# Side-chain changes at a nanobody interface with a bacterial repeat domain-containing protein

The target, a bacterial repeat domain-containing protein: MAISGTMKVTSAGTRVQAAHKGNVRAVVFKARADNTGDVYLGGSDVSSTDGMTLSPGESIQVSLADPESTSQFWADAANNDDQIDFVGSP

The starting nanobody, numbered sequentially along its chain: QLQLVESGGGLVQAGGSMRLSCAASRNFGISTMGWHRQAPGKQRELVAKIYRIITYLADSVKGRFTISRDNTKNTVYLQMNSLKVEDTAVYYCAALDKYTAVTYWGQGTQVTVSS

The two are predicted to dock like this:
């Protein structure tokens, strides 16, 4: 069963935590193609200077040694209301 | 100040493998580390980057290259397999300082893939 969710950064500079949707061993993150700017993917301390930057439409895959909660991931963004989706598997 | 020292470049036959290393002078305050390359007459292009457990690889190298980081040695690695002549370039290590937003660059290491 696929594990999926979305992080929407309502206010740029205010990082948001992914909801727990399950434990994943592999997860793909995709910044939405209609975002206005970059999304930053990281942990609870993510910022525009501390995170993996995804331009609109970019995707990346994360592989984990052991299944871990989707809630370990956080996002911020350069612009309000930009979004990043994820889909993963245990 | 952050210093980056690349090593591991050289001459390799097409189809071969090579591992580049980049040692950072410190491990604190670093956001992303990565590799860019510049072939003669071309602009520098991103090859790979790593942030904690998250990695990115350019489409041109997916399935052939991997990036990893050893935090105990403050070192990032680029493992290059199935090398092609078009991979010939100077490879530069880069690191982003999370406090200053300054990107630091290594001096580059030449990778030459012969047919």
């Amino acid at each position: 069963m696929a594990i999926s969710g979305t992080m929407k950064v309502t206010s740029a500079g205010t990082r948001v935590q992914a909801a727990h949707k399950g434990n994943v061993r592999a997860v793909v993150f995709k910044a939405r193609a209609d975002n206005t700017g970059d999304v930053y993917l990281g942990g609870s301390d993510v910022s525009s200077t501390d995170g993996m930057t995804l331009s609109p439409g970019e995707s990346i895959q994360v592989s984990l040694a052991d299944p871990e909660s989707t809630s370990q991931f956080w996002a911020d963004a350069a612009n309000n209301d930009d979004q990043i989706d994820f889909v993963g598997s245990p | 100040q952050l210093q980056l020292v690349e090593s591991g470049g050289g001459l390799v036959q097409a189809g071969g493998s090579m591992r580049l290393s980049c040692a950072a002078s410190r491990n604190f305050g670093i956001s992303t580390m990565g590799w860019h390359r510049q072939a003669p007459g071309k602009q520098r292009e991103l090859v790979a980057k790593i942030y904690r457990i998250i990695t990115y690889l350019a489409d041109s190298v997916k399935g052939r290259f991997t990036i990893s980081r050893d935090n105990t040695k403050n070192t990032v690695y680029l493992q290059m397999n199935s090398l092609k002549v078009e991979d010939t370039a100077v490879y530069y290590c880069a690191a982003l300082d999370k406090y200053t937003a300054v990107t630091y660059w290594g001096q580059g290491t030449q990778v030459t893939v012969s047919s």

All structures and binding effects described here are computed, not measured.

## CDR2, CDR1 and the target surface around Met52

Round 1 introduces Lys49Ser in the binder's CDR2, where the lysine lies against target Met52 and hydrogen-bonds to the backbone of target Thr53. The variant's predicted affinity is far lower than that of the starting design, which remains the running best. Serine only grazes Met52 and is probably too short to reach the Thr53 backbone.

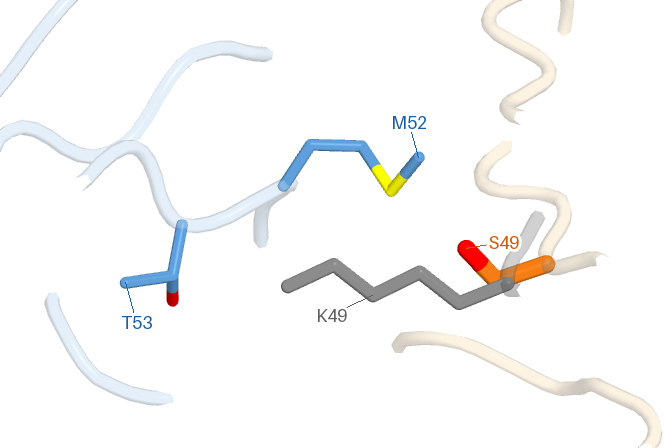
Lys49Ser beside target Met52 and Thr53, with the old side chain in gray, the new one in orange and target residues in blue. These views use one predicted model apiece and draw its polar contacts as dashes; some don't hold up in repeat predictions, and the text doesn't count them.

Round 2 combines Thr32Asp in CDR1 with Tyr56Phe in CDR2. The threonine brushes target Gly51, and the tyrosine rests on target Met52 and Ile60. With these mutations, the modelled association deteriorates sharply. The variant cannot be placed reliably on the target, so contacts cannot show which mutation is responsible.

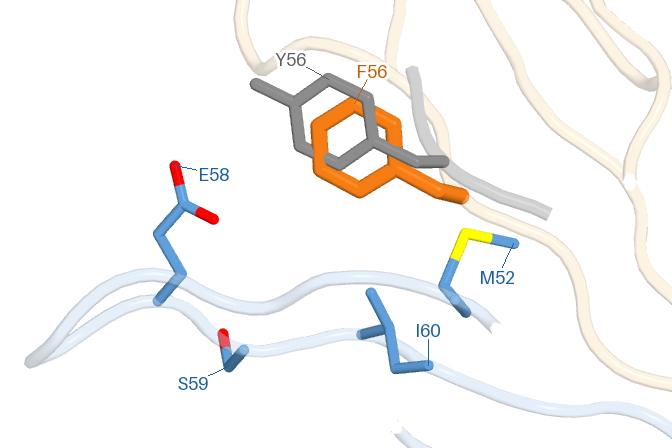
Tyr56Phe with target Met52, Glu58, Ser59 and Ile60.

Round 3 pairs Ser31Asp with Tyr51His. Binder Ser31 hydrogen-bonds to the backbone of target Thr49 and Gly51. Binder Tyr51 hydrogen-bonds to the backbone and side chain of target Asp50 and covers target Asp50, Gly51 and Met52. The variant is predicted to bind far less strongly than the running best. No dependable bound arrangement emerges. The new aspartate may repel target Asp50, and histidine may lack the reach of the tyrosine hydroxyl.

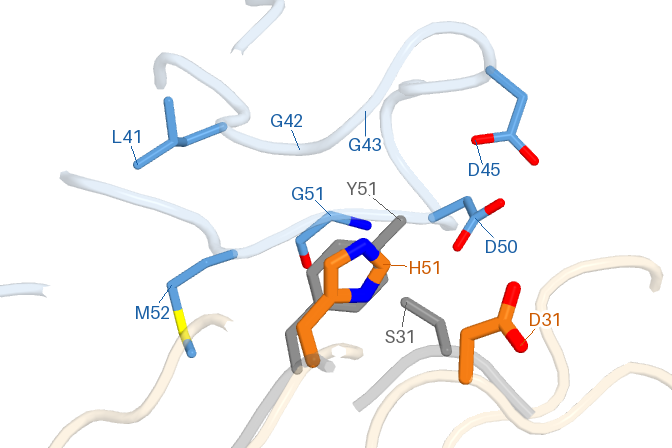
Tyr51His and Ser31Asp near target Asp45, Asp50, Gly51 and Met52.

Round 4 makes Tyr51Thr and Tyr56Phe, changing the ring bonded to target Asp50 and the ring resting on target Met52 and Ile60. Predicted binding gets much worse. The new contacts are uncertain, although threonine seems too small to replace the packing and hydrogen bonds of Tyr51. A cost from Tyr56Phe cannot be excluded.

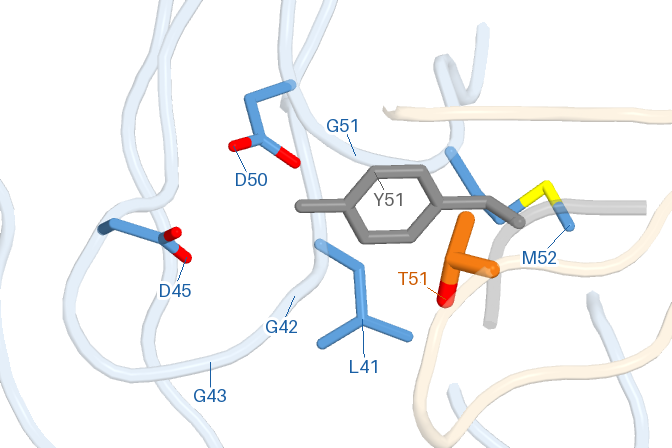
Tyr51Thr with target residues including Asp50, Gly51 and Met52.

## CDR3 beside target Thr49

Round 5 tests Ala101Ser at a CDR3 position that only skims target Thr49. The binder is expected to hold the target less firmly, and the starting design stays the running best. Serine makes the same marginal contact, so the contacts do not explain the loss.

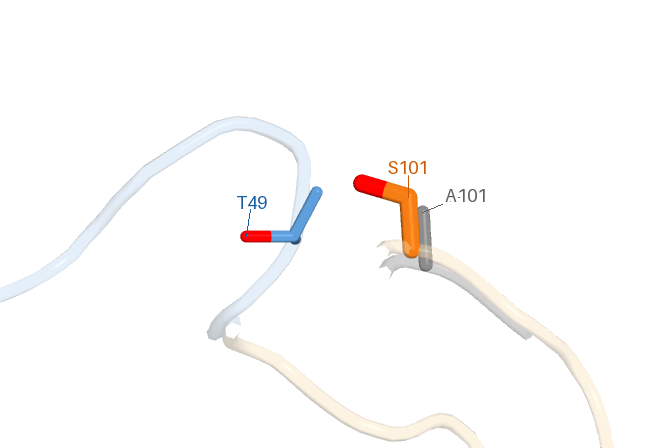
Ala101Ser beside target Thr49.

## The target's hydrophobic patch and neighboring loop

Round 6 introduces Ile54Tyr in CDR2. The isoleucine sits on a hydrophobic patch formed by target strand residues Leu41, Met52, Ile60 and Val62. The variant's computed affinity is higher than that of the running best, and the mutation is carried forward. Tyrosine keeps those contacts and also reaches target Gly42 and Phe73, suggesting that its ring covers nonpolar surface that isoleucine leaves open.

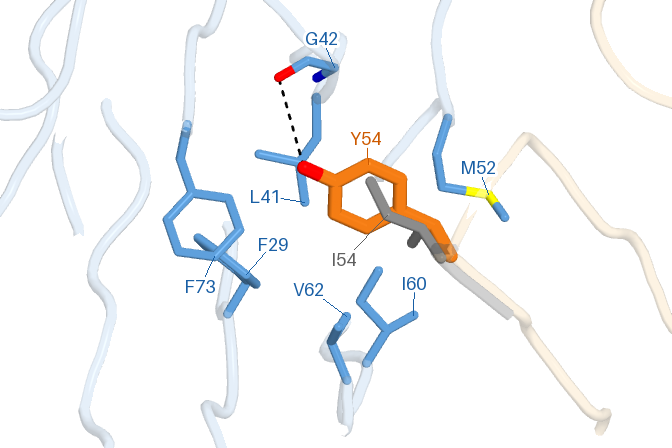
Ile54Tyr among target Leu41, Gly42, Met52, Ile60, Val62 and Phe73.

Round 7 combines Ile50Leu, at a position in slight contact with target Met52, with Tyr54Trp on the hydrophobic patch. The predicted association deteriorates relative to the Tyr54 running best. Leucine still only grazes Met52, and tryptophan meets the same target residues as tyrosine, so the contacts offer no explanation. The larger ring may fit less comfortably, or leucine may disturb CDR2.

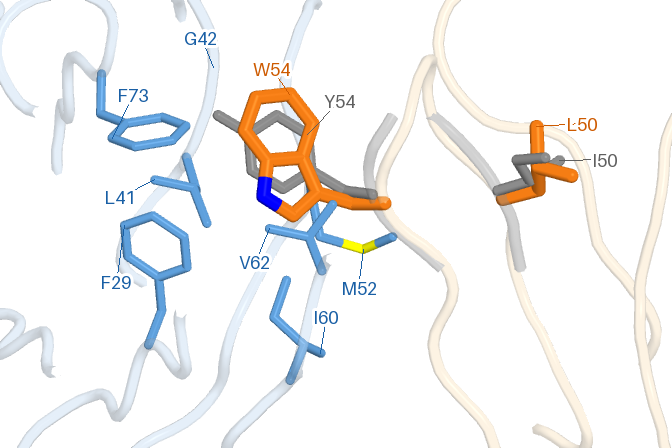
Tyr54Trp and Ile50Leu with target Leu41, Met52, Ile60, Val62 and Phe73.

Round 8 tests Ser31Tyr, replacing a serine that in the running best hydrogen-bonds to the backbone of target Thr49. The variant is modelled as binding far less strongly. The new tyrosine finds no lasting partner. Binder Thr32 loses its hydrogen bond to the target Gly51 backbone, and binder Tyr51 no longer lies against target Asp50 or bonds to its backbone. New hydrogen bonds run from binder Thr55 and Lys98 to the backbone of target Gln61 and Ser48, respectively. The bulky ring probably shifts the binder away from its close fit with the loop.

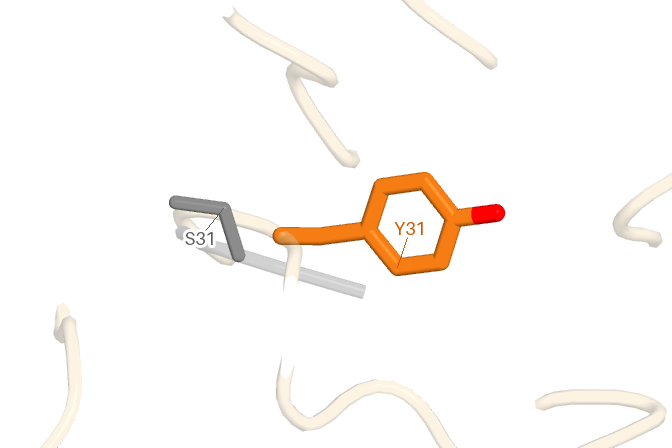
Ser31Tyr, with the old binder laid onto the new pose and no target residue near enough to draw.

Round 9 makes Tyr54Val, replacing the ring that spans the patch as far as target Gly42 and Phe73. Computed binding gets much worse. Valine retains target Met52, Ile60 and Val62 but loses Leu41, Gly42 and Phe73, while binder Lys98 gains contact with target Thr49. The small side chain likely leaves too much of the patch uncovered.

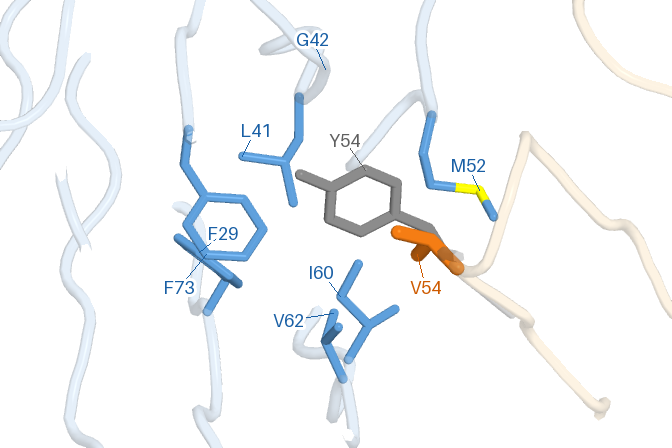
Tyr54Val among target Leu41, Gly42, Met52, Ile60, Val62 and Phe73.

Round 10 pairs Tyr54Phe, on the same patch, with Tyr56Trp, where the tyrosine lies against target Met52 and Ile60. The binder is predicted to hold the target more firmly, and this variant becomes the running best. Phe54 keeps the contacts of Tyr54 and adds target Phe29, whereas Trp56 rests on Ile60 alone. A ring without a hydroxyl may suit the nonpolar patch better, but the gain cannot be assigned to either mutation separately.

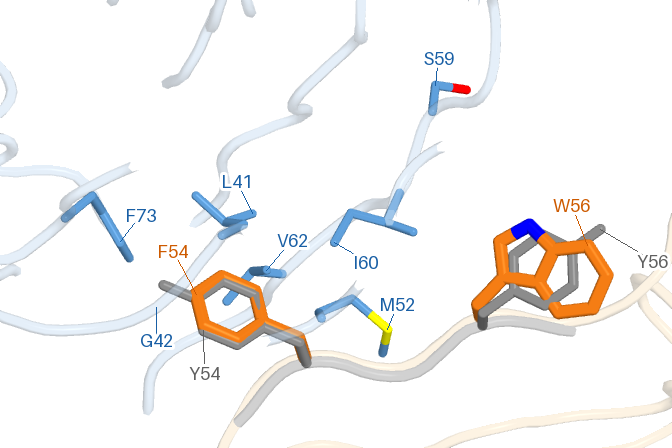
Tyr54Phe and Tyr56Trp with target Leu41, Met52, Ile60, Val62 and Phe73.

## The target segment from Thr49 to Thr53

Round 11 combines Ser31Tyr with Ala101Asn. The serine hydrogen-bonds to the backbone of target Thr49 and Gly51, and the alanine lightly touches Thr49. Predicted affinity is far lower than that of the running best. The variant has no well-defined position on the target. Crowding by Tyr31 would agree with round 8, although asparagine may also contribute.

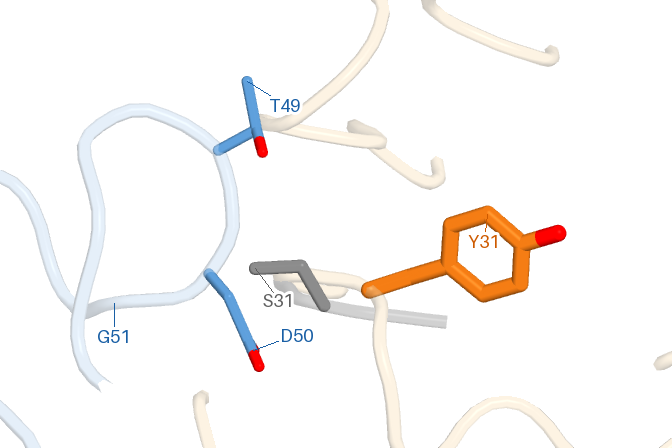
Ser31Tyr beside target Thr49, Asp50 and Gly51, with the variant laid onto the earlier design's pose.

Round 12 makes Ile50Val and Tyr51Asn. The isoleucine is only marginally in contact with target Met52, while the tyrosine bonds to target Asp50 and lies across Asp50, Gly51 and Met52. The computed association deteriorates greatly, and the bound geometry is unresolved. Every variant lacking Tyr51 has fared this way, which suggests a need for its ring and hydroxyl, though each carries a second mutation.

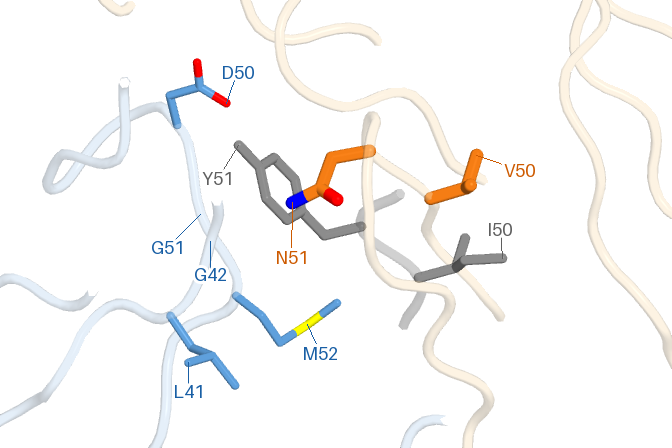
Tyr51Asn and Ile50Val with target Leu41, Gly42, Asp50, Gly51 and Met52.

Round 13 tests Lys49Thr, replacing the lysine that runs along target Met52 to the Thr53 backbone. The variant is expected to bind less strongly than the running best. Like serine, threonine makes only glancing contact with Met52 and no hydrogen bond to Thr53, again probably for lack of length.

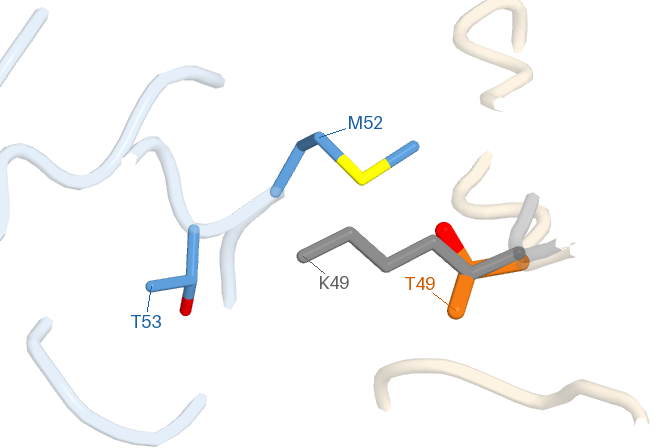
Lys49Thr beside target Met52 and Thr53.

## CDR2 against the target strands

Round 14 pairs Ile53Val with Phe54Ile. Binder Ile53 leans on target Val62, and Phe54 covers the hydrophobic patch out to target Phe29 and Phe73. Modelled binding gets much worse. Val53 merely brushes target Val62 and Leu64, and Ile54 gives up target Phe29, Gly42 and Phe73. Shrinking adjacent side chains likely loosens the nonpolar packing.

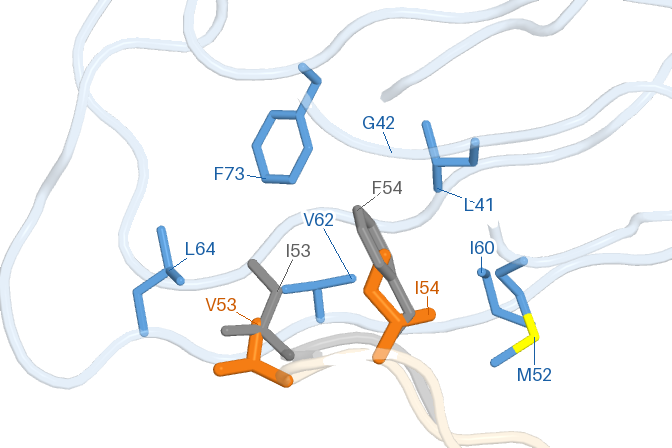
Phe54Ile and Ile53Val with target Leu41, Met52, Ile60, Val62, Leu64 and Phe73.

Round 15 combines Ser31Asn with Phe54Ile, changing the serine bonded to the backbone of target Thr49 and Gly51 and the ring on the patch. The binder is predicted to hold the target less firmly. Asn31 hydrogen-bonds to target Asp50 instead, and Ile54 again covers less of the patch. Binder Thr32 loses its bond to target Gly51, and binder Ile53 its packing against target Val62. Binder Tyr51 and Trp56 gain contact with target Gly42 and Met52, respectively, and binder Lys98 forms a salt bridge with target Asp45, apparently without making up the losses.

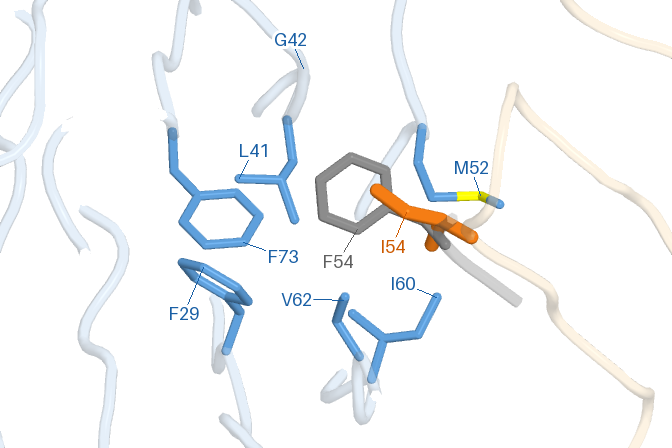
Phe54Ile with target Phe29, Leu41, Gly42, Met52, Ile60, Val62 and Phe73.

Round 16 makes Phe54Ile alone, replacing the ring whose contacts include target Phe29, Gly42 and Phe73. Computed affinity is lower than that of the running best. Isoleucine keeps only target Leu41, Met52, Ile60 and Val62, supporting the inference that the ring's wider reach matters. The steeper fall in round 14 implies an added cost from Ile53Val, whereas Ser31Asn adds no clear penalty in round 15.

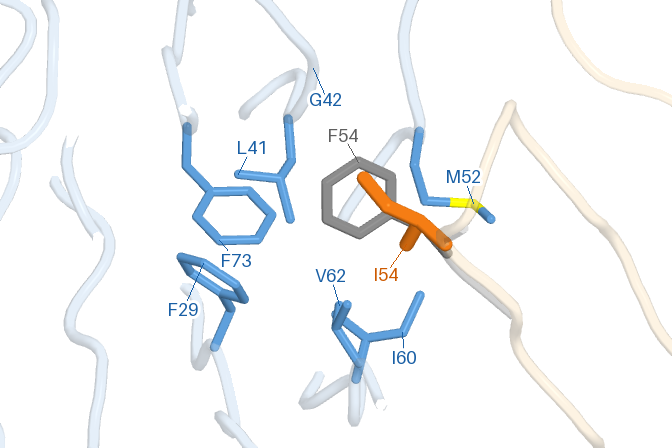
Phe54Ile among target Phe29, Leu41, Gly42, Met52, Ile60, Val62 and Phe73.

Round 17 introduces Lys49Ile at the lysine that contacts target Met52 and bonds to the backbone of target Thr53. The predicted association deteriorates severely. No reliable complex is obtained, but isoleucine has no side-chain donor for that hydrogen bond. Together with the serine and threonine variants, this suggests that the site needs both length and a polar tip.

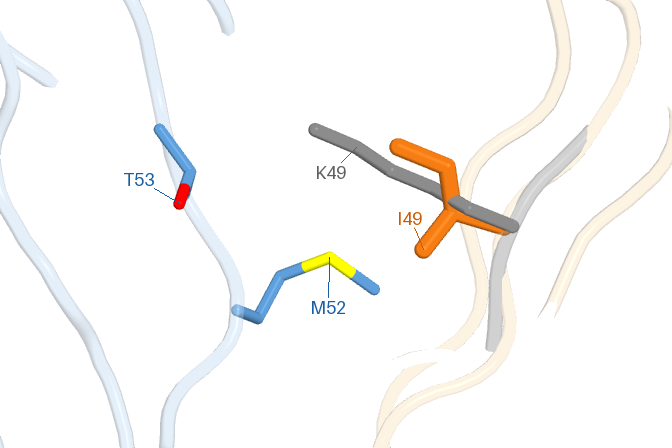
Lys49Ile beside target Met52 and Thr53, with the variant laid onto the earlier design's pose.

## The interface as a whole

The best design overall comes from round 10 and differs from the start by Ile54Phe and Tyr56Trp. It is predicted to bind far better than the starting nanobody, and its interface is modelled with confidence.

Its sequence: QLQLVESGGGLVQAGGSMRLSCAASRNFGISTMGWHRQAPGKQRELVAKIYRIFTWLADSVKGRFTISRDNTKNTVYLQMNSLKVEDTAVYYCAALDKYTAVTYWGQGTQVTVSS

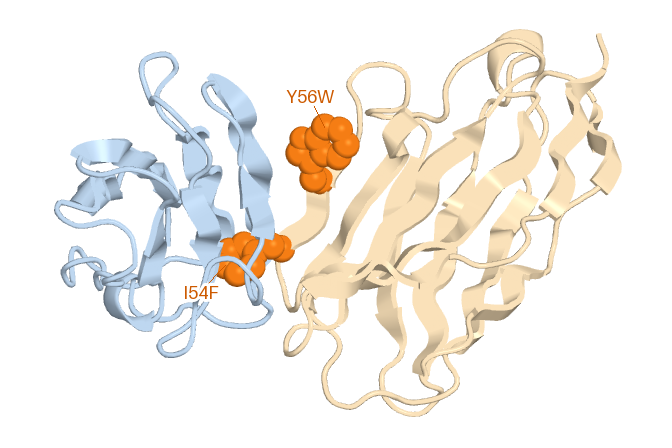
The whole final complex, with the target in pale blue, the binder in pale orange and the Ile54Phe and Tyr56Trp side chains as orange spheres.

The predictions favor an aromatic ring at binder position 54, covering the target patch of Phe29, Leu41, Gly42, Met52, Ile60, Val62 and Phe73. Phenylalanine there, together with Trp56 against target Ile60, does best. Isoleucine and valine appear too small, and tryptophan at 54, tested only alongside Ile50Leu, brings no gain. Position 53 appears to need isoleucine's reach to target Val62.

Beside this patch, the predictions favor keeping the polar contacts. Binder Ser31 and Thr32 bond to the target loop backbone, Tyr51 bonds to target Asp50, and the long Lys49 reaches the backbone of target Thr53. Binder Arg52 and Lys98 complement the acidic target loop, and binder Leu96 rests on target Thr49, although no round varies these positions. The changes to avoid are a bulky ring at binder position 31, short or purely nonpolar side chains at 49, serine at 101 and, probably, replacement of Tyr51.